Nanobody substitutions against an FAD/NAD(P)-binding domain protein

The target is a conserved Enterobacteriaceae protein with an FAD/NAD(P)-binding domain, and the sequence used here may cover only one domain of it. The site is largely helical. It combines nonpolar surface, including proline and aromatic side chains, with charged groups and exposed backbone in the neighboring loops.

Target sequence: MKKIAIVGAGPTGIYTLFSLLQQQTPLPISIFEQADEAGVGMPYSDEENSKMMLANIASIEIPPINCTYLEWLQKQEASHLQRYGVKKETLHDRQFLPRILLGEYFRDQFLRLVDQARQQKFAVAVYESCQVTDLQITNAGVMLATNQDLPSETFDLAVIATGHVWPDEEEATRTYFPSPWSGLMESKGRCV

Starting nanobody (VHH): QVQLVETGGGSVQAGDSLTLSCAASERLSGIFILGWYRQVPGKEREPVAALAIIVDYTNYADSVEGRFTISRDNAKNTMYLRMSSLKPEDTAVYYCAALDFGSGGDFYRYWGQGTQVTVSS

In silico complex, binder last:
Amino acid sequence: MKKIAIVGAGPTGIYTLFSLLQQQTPLPISIFEQADEAGVGMPYSDEENSKMMLANIASIEIPPINCTYLEWLQKQEASHLQRYGVKKETLHDRQFLPRILLGEYFRDQFLRLVDQARQQKFAVAVYESCQVTDLQITNAGVMLATNQDLPSETFDLAVIATGHVWPDEEEATRTYFPSPWSGLMESKGRCV
Amino acid sequence: QVQLVETGGGSVQAGDSLTLSCAASERLSGIFILGWYRQVPGKEREPVAALAIIVDYTNYADSVEGRFTISRDNAKNTMYLRMSSLKPEDTAVYYCAALDFGSGGDFYRYWGQGTQVTVSS
């Protein structure tokens, strides 16, 4: 049984998890997120500035997870949306909306994905406030080092899902994917 | 950095079909969202079609759903917009777009230069 690490739980990590669950073969998955909340992807750390900043993606472009972003927005209380200057009655899928709302959608959908994975017998472990600081590729697999006092683990695969920095695809190996795109998506429909 | 070049625009009659192509300088498989936007003079650029790469998903603006199809060919590093049953109101400059996550938590977007589509009555 392949043991998988996902390093980063922003949108890239969320959709990596979503894609793995569609394979229908239960896998042990460990997810490492350096922030205190996995599944957000948009910053909350500068709340006043983040509240005013728009995401640079229209709702129509955001792939659904359990529901579409627009559907999720319609389920929110009008008073909550109004905190960010969003009127529920004028929502449509071509809007560019405040980043914080998109972060809330991703967090909600991530938590639902984890619950679904566990119901489907995936062994999912989520390590928040846990920065992966190093990895070592060995003949036995991938060893991860973190900034936390965790037991050492060896993984069959590690997927780096921490941002838009695209490593050279030639660096990909059977046990190491520098991004979800370097191997995971191209082997879609097979156990990685 | 991804560079995008659109081709296939032109003038057609209402009811005709037209296929736009977008060639990328780098592999499209390294991009999170691919899409098409359009802009009518005096109006803001609007999304028309989107394709997510990591999950097999497409979406369309209501005004074009059922008539337009977005697709890609990884081997040719190209994406397409097949437009059928064209109407005069589809007249616009069409832009292909690619989107990934930028550092600092915002999406980074690459644009093509645009190609004109004109649909006559």
């Amino acid at each position: 049984m392949k043991k998988i690490a996902i390093v980063g739980a922003g949108p890239t990590g969320i959709y990596t998890l979503f894609s793995l669950l569609q394979q229908q073969t239960p896998l042990p998955i460990s997810i490492f997120e350096q922030a205190d909340e996995a599944g957000v992807g948009m910053p909350y750390s500068d709340e006043e500035n983040s509240k005013m900043m728009l995401a640079n993606i229209a709702s129509i472009e955001i792939p659904p997870i359990n529901c579409t972003y627009l559907e999720w927005l319609q389920k929110q209380e009008a008073s909550h949306l109004q905190r960010y200057g969003v009127k529920k009655e004028t929502l449509h899928d071509r809007q560019f909306l405040p980043r914080i709302l998109l972060g809330e959608y991703f967090r909600d959908q991530f938590l639902r994905l984890v619950d679904q994975a566990r119901q489907q017998k995936f062994a999912v472990a989520v390590y928040e406030s846990c920065q992966v600081t190093d990895l070592q590729i060995t003949n036995a697999g991938v060893m991860l080092a973190t900034n936390q006092d965790l037991p050492s683990e060896t993984f069959d695969l590690a997927v780096i899902a921490t941002g838009h920095v695209w490593p050279d695809e030639e660096e990909a190996t059977r046990t190491y994917f520098p991004s979800p795109w370097s191997g995971l998506m191209e082997s879609k429909g097979r156990c990685v | 950095q991804v560079q995008l070049v659109e081709t296939g625009g032109g003038s057609v009659q209402a009811g005709d079909s037209l296929t736009l192509s977008c060639a990328a300088s780098e592999r499209l498989s390294g991009i999170f969202i691919l899409g098409w936007y359009r802009q009518v003079p005096g109006k803001e650029r609007e999304p028309v079609a989107a394709l997510a790469i990591i999950v097999d998903y497409t979406n369309y603006a209501d005004s074009v759903e059922g008539r337009f199809t977005i697709s890609r060919d990884n081997a040719k590093n190209t994406m397409y917009l097949r437009m059928s049953s064209l109407k005069p109101e589809d007249t616009a400059v069409y832009y292909c777009a690619a989107l990934d996550f930028g550092s600092g938590g915002d999406f980074y977007r690459y644009w093509g230069q645009g190609t004109q589509v004109t649909v006559s009555s």

Residues are numbered sequentially along each chain, not by an antibody scheme. All structures and effects on binding are computed, not measured, and reflect how a structure prediction model judges the interface.

In the starting model, the binder's CDR1 and CDR2 lie against target Y15, P63 and W181, while CDR3 reaches target P11, N56, I57 and H164. Target E61 meets both framework Y37 and CDR3 R109 of the binder. Every substitution below is in the binder, and each variant is compared with the parent, meaning the best design up to that point.

1. A52F, in CDR2, comes out far behind in the prediction. The parent's alanine rests against target P63, whereas with phenylalanine the model cannot place the binder reliably. A likely reading is that the space fits a methyl group but not an aromatic ring.

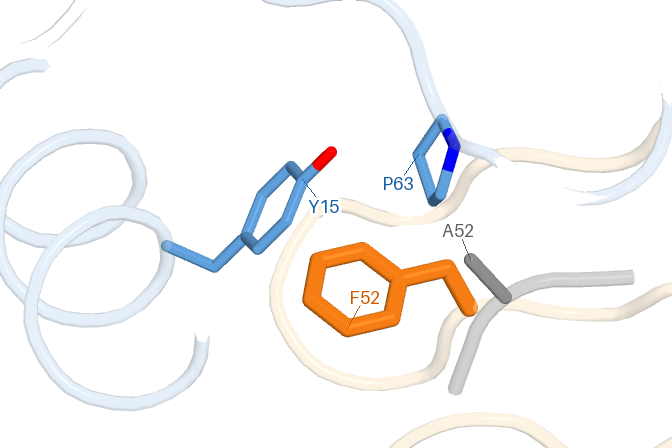
A52F near target Y15 and P63, with the old side chain in gray, the new one in orange and target residues in blue. In every panel, a dashed line is a polar contact in that particular model; some don't hold up in repeat predictions, and the text doesn't count them.

2. I53L, in CDR2, is predicted to be beneficial and becomes the parent. Isoleucine lies against target W181 and M185, while leucine makes no consistent contact. Binder A52 also loses its packing with target P63, and binder V55 with target F18. These losses do not explain the gain. Moving the side-chain branch away from the backbone may suit the loop here, but that is conjecture.

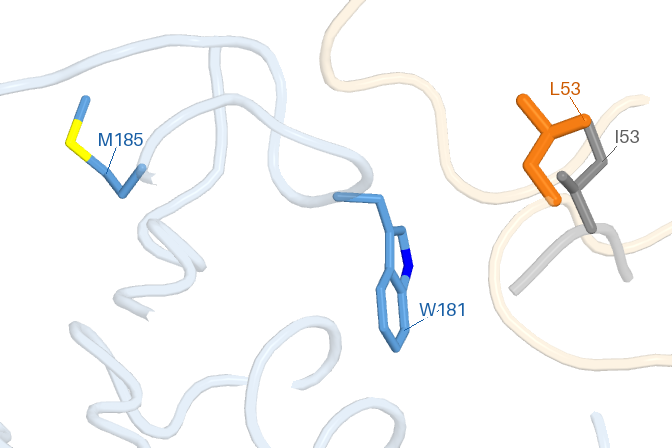
I53L with target W181 and M185.

3. A52F, now on the I53L parent, is again computed to be strongly unfavorable. The alanine only grazes target P63 in this parent, yet phenylalanine still leaves the binder without a dependable placement. A light contact apparently need not mean there is room for a larger residue.

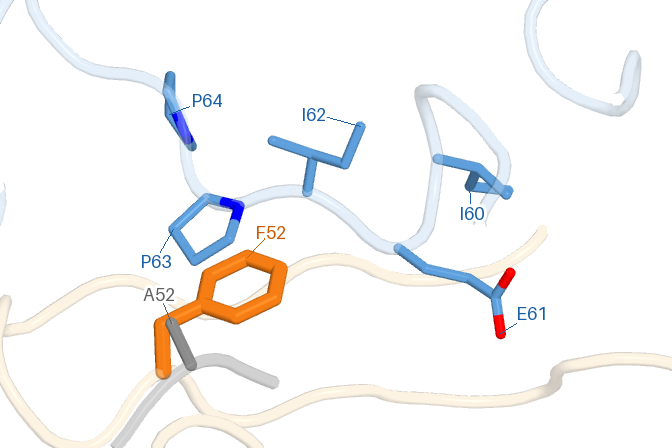
A52F beside target I60, E61, I62, P63 and P64.

4. S103Q, in CDR3, is expected to hurt. Serine just reaches target T162, and glutamine brushes both T162 and Q34 of the target without engaging either firmly. Binder F107 gains packing with target I57, but the variant still trails. The longer polar side chain seems to find no useful partner.

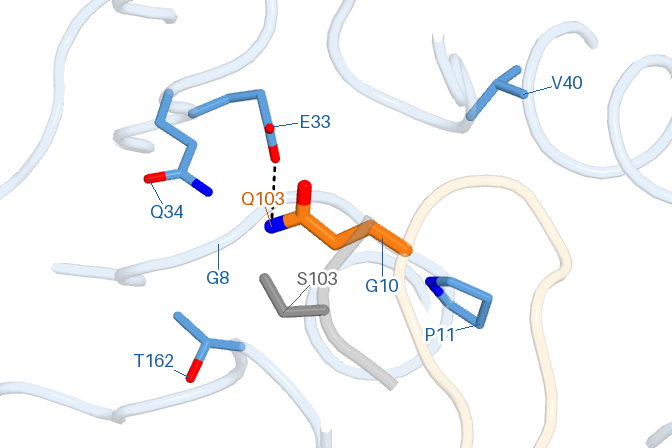
S103Q near target P11, Q34 and T162, with the old binder laid onto the new pose.

5. For S103G, at the same CDR3 position, the predicted effect is strongly negative. In place of serine's light touch on target T162, there is no trustworthy model of the complex. Glycine removes the hydroxyl and frees the backbone. Since glutamine also falls behind, the loop may depend on a small polar side chain here more than the sparse contact suggests.

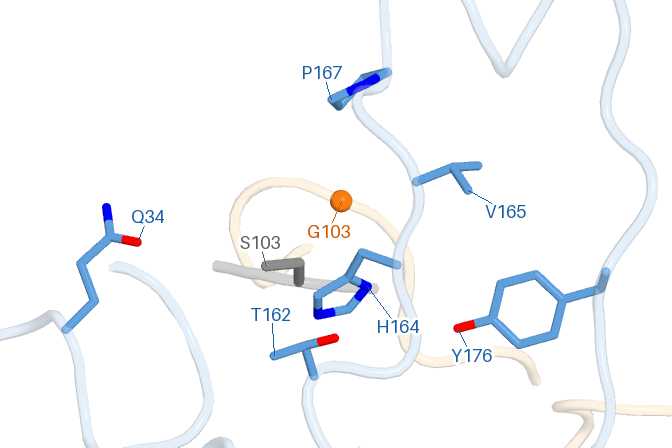
S103G with target Q34, T162, H164 and nearby residues.

6. Y108K, in CDR3, comes out ahead in the prediction and is carried forward, making the parent I53L/Y108K. Neither tyrosine nor lysine keeps a contact with the target, so the effect is probably indirect. The neighboring binder F107 gains packing with target P11 and I57, and binder A52 regains target P63, while binder F32 leaves target Y15 and P63. The substitution may change how CDR3 sits.

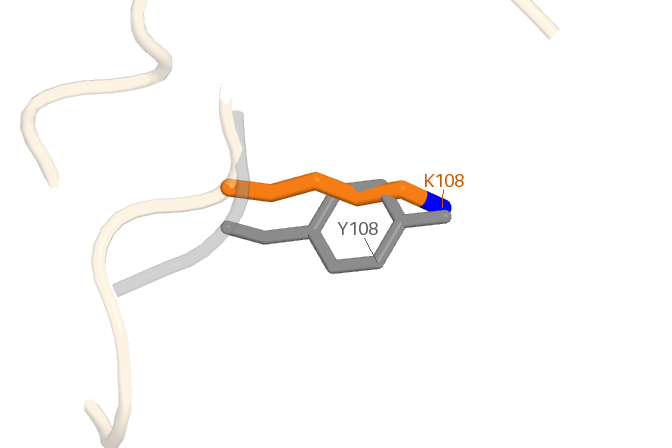
Y108K, with no target residue close enough to be drawn.

7. I54G, in CDR2, is predicted to be neutral, and the parent stays. Isoleucine lies against target Y15 and W181, whereas glycine only skims target P180 and W181. The binder repositions, and its A52 loses target P63. A whole hydrophobic side chain goes at no clear cost, which suggests that this packing is dispensable or that the new position compensates for it.

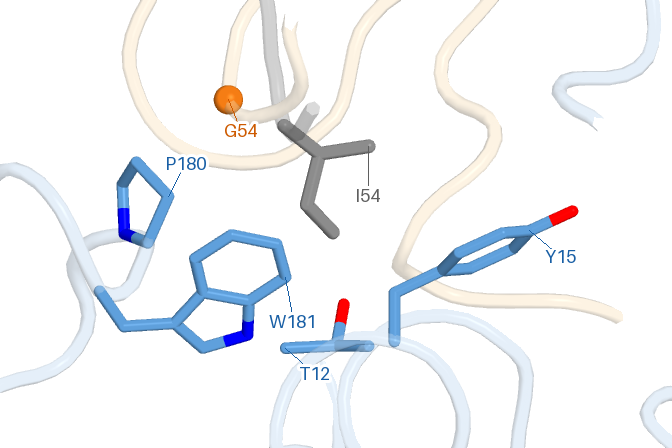
I54G with target T12, Y15, P180 and W181.

8. I31Y, in CDR1, comes out level with the parent in the prediction and is not kept. Isoleucine contacts target T12 and W181, and tyrosine retains only T12. The position seems to have room for a ring but gains nothing from it.

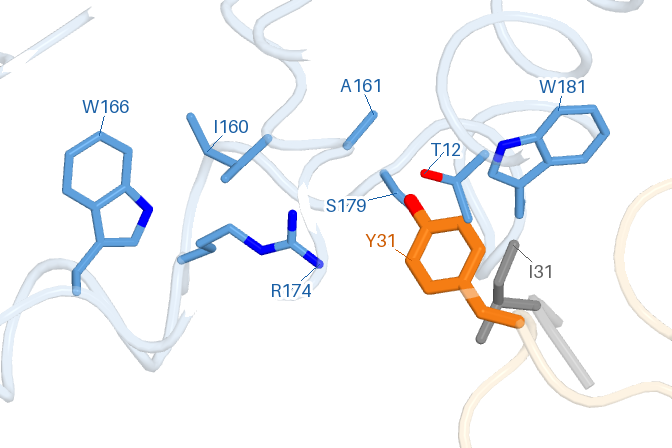
I31Y among target residues including T12, W166 and W181.

9. I33R, in CDR1, is computed to be unfavorable. Isoleucine sits against target E61. Arginine keeps that contact and adds a hydrogen bond to the E61 backbone, but forms no salt bridge with its carboxylate. The binder moves, so that its R27 gains target W181 and its F32 gains target I57 and P63. Meanwhile binder Y37, P47 and A50 lose their packing with target F96, I60 and E61, respectively. The long, charged side chain appears to disturb more than its hydrogen bond repays.

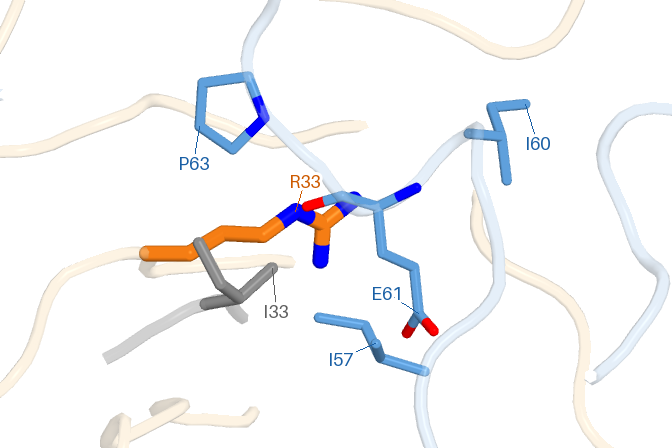
I33R with target I57, I60, E61 and P63.

10. Y57R, in CDR2, is expected to help, and the parent becomes I53L/Y57R/Y108K. Tyrosine lies along target E61 through P64 and hydrogen-bonds to the backbone of target I60. Arginine instead contacts target F18 and hydrogen-bonds to the backbone of target I65. As the binder resettles, its P47, A50 and A52 gain target E61, P63 and Y15, respectively. Binder Y37 loses target F96, P47 loses target R94, and I54 loses target W181. Arginine offers a nonpolar stem and a hydrogen-bonding tip, which plausibly suits an aromatic ring beside exposed backbone, though the new seating may matter as much.

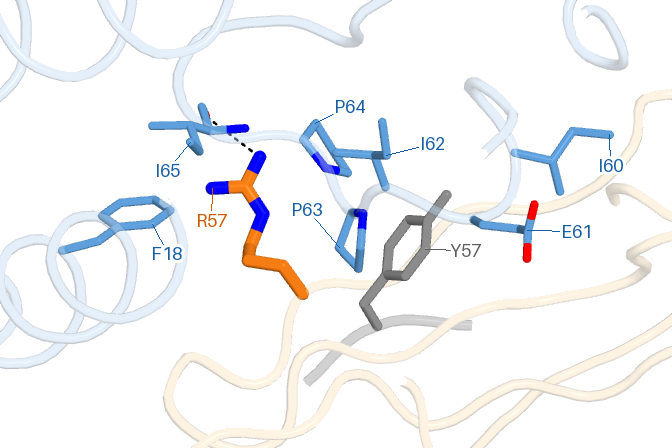
Y57R with target F18 and the stretch from I60 to I65.

11. I33G, in CDR1, is predicted to be strongly deleterious. In this parent isoleucine rests on target P63, and glycine has no lasting contact. The binder changes position, with its I31, A50 and A52 losing target T12, P63 and Y15, respectively. New contacts from binder F32 to target P63 and binder F107 to target Y44 do not make up for it. Taken with I33R, this suggests that a medium-sized nonpolar residue helps seat the surrounding interface.

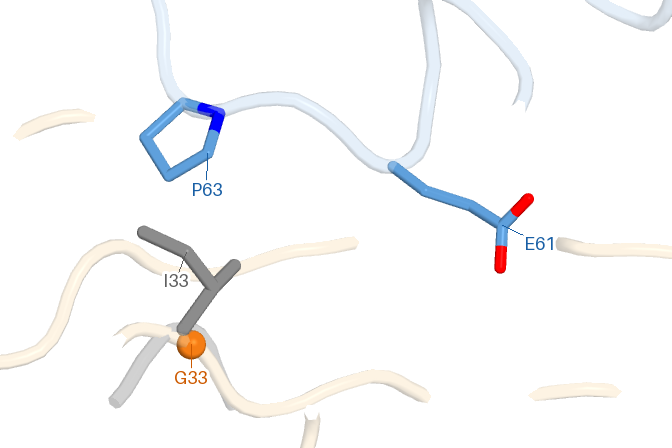
I33G with target E61 and P63.

12. R109Q, in CDR3, falls far behind in the prediction. Arginine forms a salt bridge with target E61 and a hydrogen bond to the backbone of target N56. With glutamine, the model finds no convincing arrangement of the complex. Glutamine can still donate hydrogen bonds, but it is shorter and uncharged, so it probably cannot serve both partners.

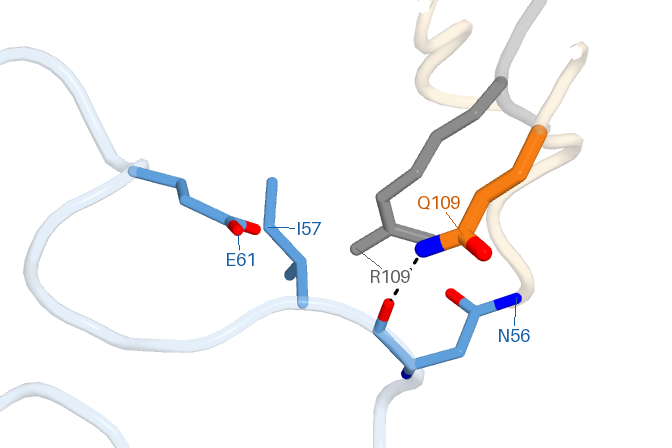
R109Q with target N56, I57 and E61.

13. R109S, at the same position, is likewise expected to hurt badly. The parent's links to target E61 and N56 again give way to an uncertain placement of the binder. Two neutral polar replacements of different lengths fare alike, which points to arginine's charge, its reach or both.

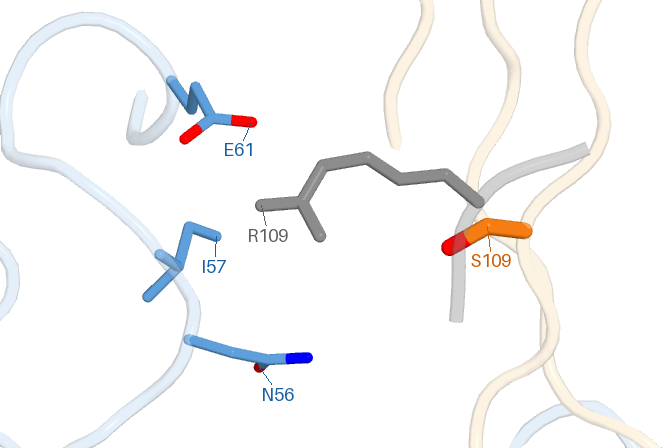
R109S near target N56, I57 and E61, with the variant laid onto the parent's pose.

14. L53I, which restores the starting CDR2 residue, has no clear predicted effect, so leucine stays. Both isomers lie against target W181 in this background. The advantage of leucine in variant 2 therefore seems to depend on the rest of the design, which has since acquired Y108K and Y57R.

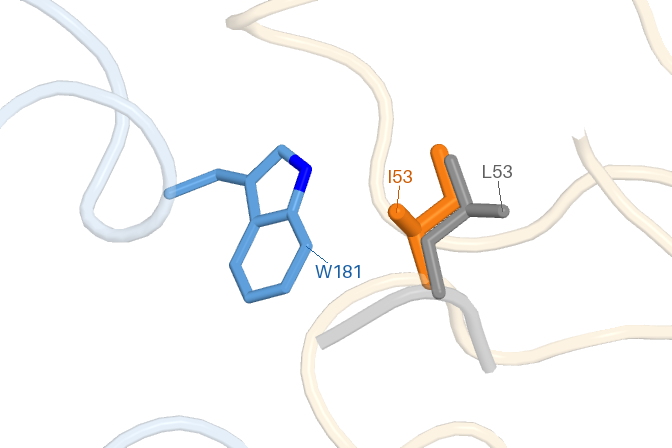
L53I with target W181.

15. G104E, in CDR3, is computed to be neutral and is not adopted. Glycine makes a backbone hydrogen bond with target R99. Glutamate loses it and only brushes target P43, while binder I31 gains target H164. The added negative charge does not pair with R99, and the backbone bond appears to be expendable.

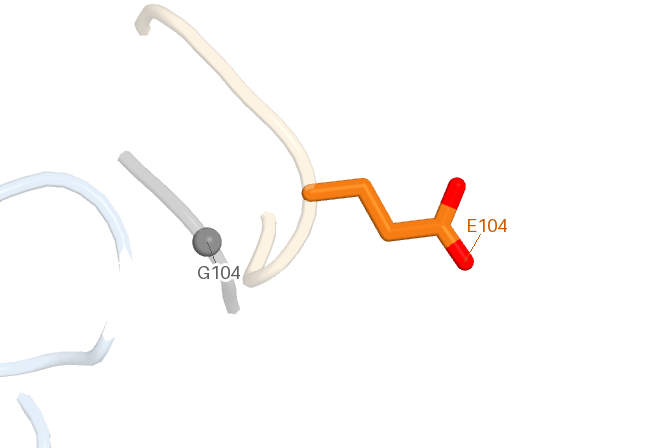
G104E, with no target residue near enough to be shown.

16. L28M, in CDR1, leaves the prediction about where it was, and the parent is retained. Leucine has only a glancing contact with target W181, and methionine has none that persists. Target T12 exchanges binder I31 for binder F32 as its partner. This fits a peripheral position where either nonpolar side chain will do.

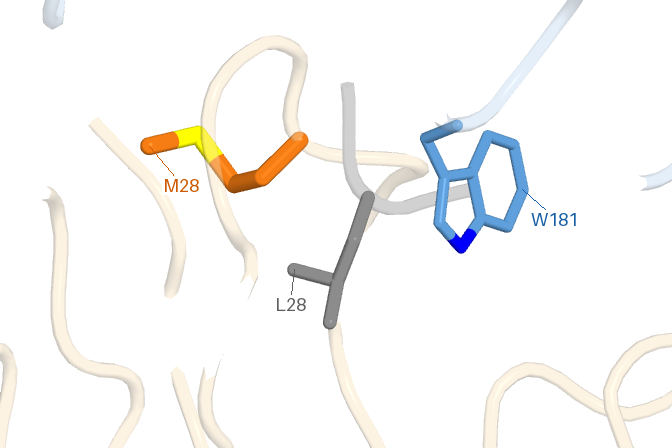
L28M with target W181.

17. F101M, in CDR3, is expected neither to help nor to hurt, and is not carried forward. Phenylalanine contacts target P11 and Y15 and makes a backbone hydrogen bond with target T12. Methionine keeps only P11 as the binder adjusts its position. A flexible hydrophobic side chain may be enough to cover the proline.

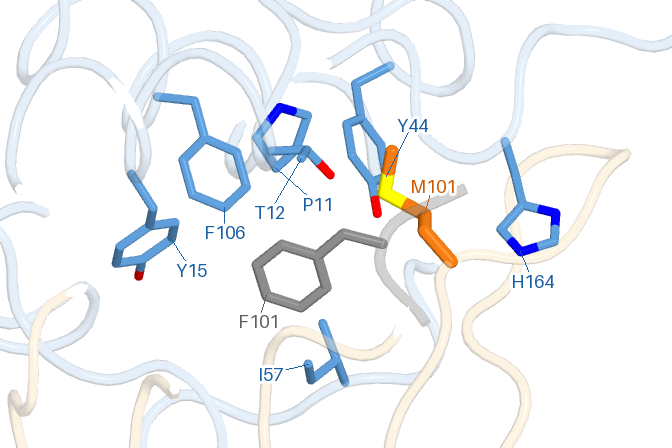
F101M among target residues including P11, T12, Y15 and H164.

18. D100R, in CDR3, is predicted to be neutral, leaving the parent in place. Aspartate lies against target H164, whereas arginine finds no regular partner. The binder shifts, its F32 gains target P11 and Y15, and its framework E46 forms a salt bridge with target R94. In exchange, binder I31, F101 and F107 lose packing with target T12, Y15 and N56, respectively. The gains and losses may cancel, and the negative charge does not appear essential.

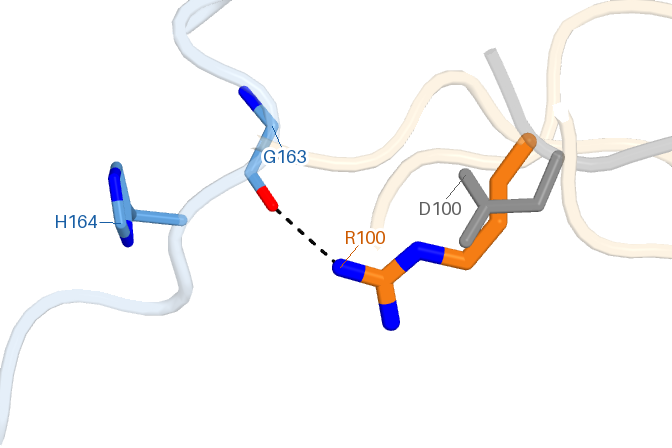
D100R with target G163 and H164.

The best design overall is I53L/Y57R/Y108K. It comes out far ahead of the starting nanobody in the prediction, and its interface is modeled with confidence.

Final sequence: QVQLVETGGGSVQAGDSLTLSCAASERLSGIFILGWYRQVPGKEREPVAALALIVDRTNYADSVEGRFTISRDNAKNTMYLRMSSLKPEDTAVYYCAALDFGSGGDFKRYWGQGTQVTVSS

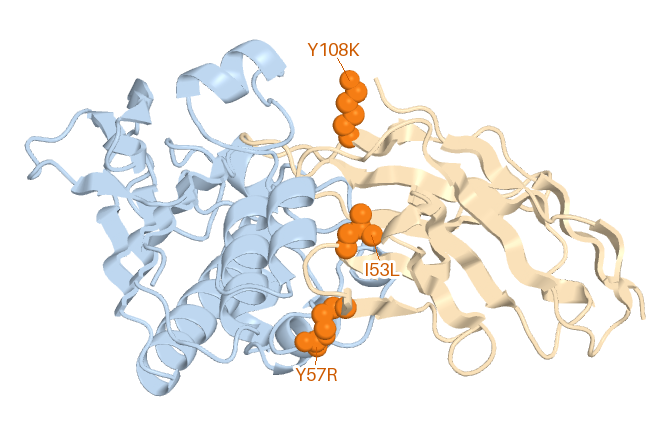
The whole final complex, with the target in pale blue, the binder in pale orange and the side chains that differ from the start as orange spheres.

Against this target, the predictions favor a binder that pairs a charged anchor with close nonpolar packing. The anchor is binder R109, which links target E61 to the N56 backbone. Around it, binder Y37 hydrogen-bonds to target E61, N59 bonds to the backbone of the same target stretch, and F107 covers target N56, I57 and L102, although these three positions are not varied here. Target P63 and Y15 are met by a small residue at binder position 52, and P63 also by a medium-sized hydrophobic one at 33. Serine is preferred at 103, where it hydrogen-bonds to the target T162 backbone in the final model. Arginine is favored over tyrosine at 57, reaching target F18 and I65, and lysine over tyrosine at 108, apparently for indirect reasons.

Binder positions 28, 31, 54, 100, 101 and 104 each tolerate the one replacement tried, and 53 accepts leucine or isoleucine against target W181 in the final background. The predictions argue against an aromatic ring at 52, glycine or arginine at 33, glycine or glutamine at 103, and trading the arginine at 109 for a neutral polar residue.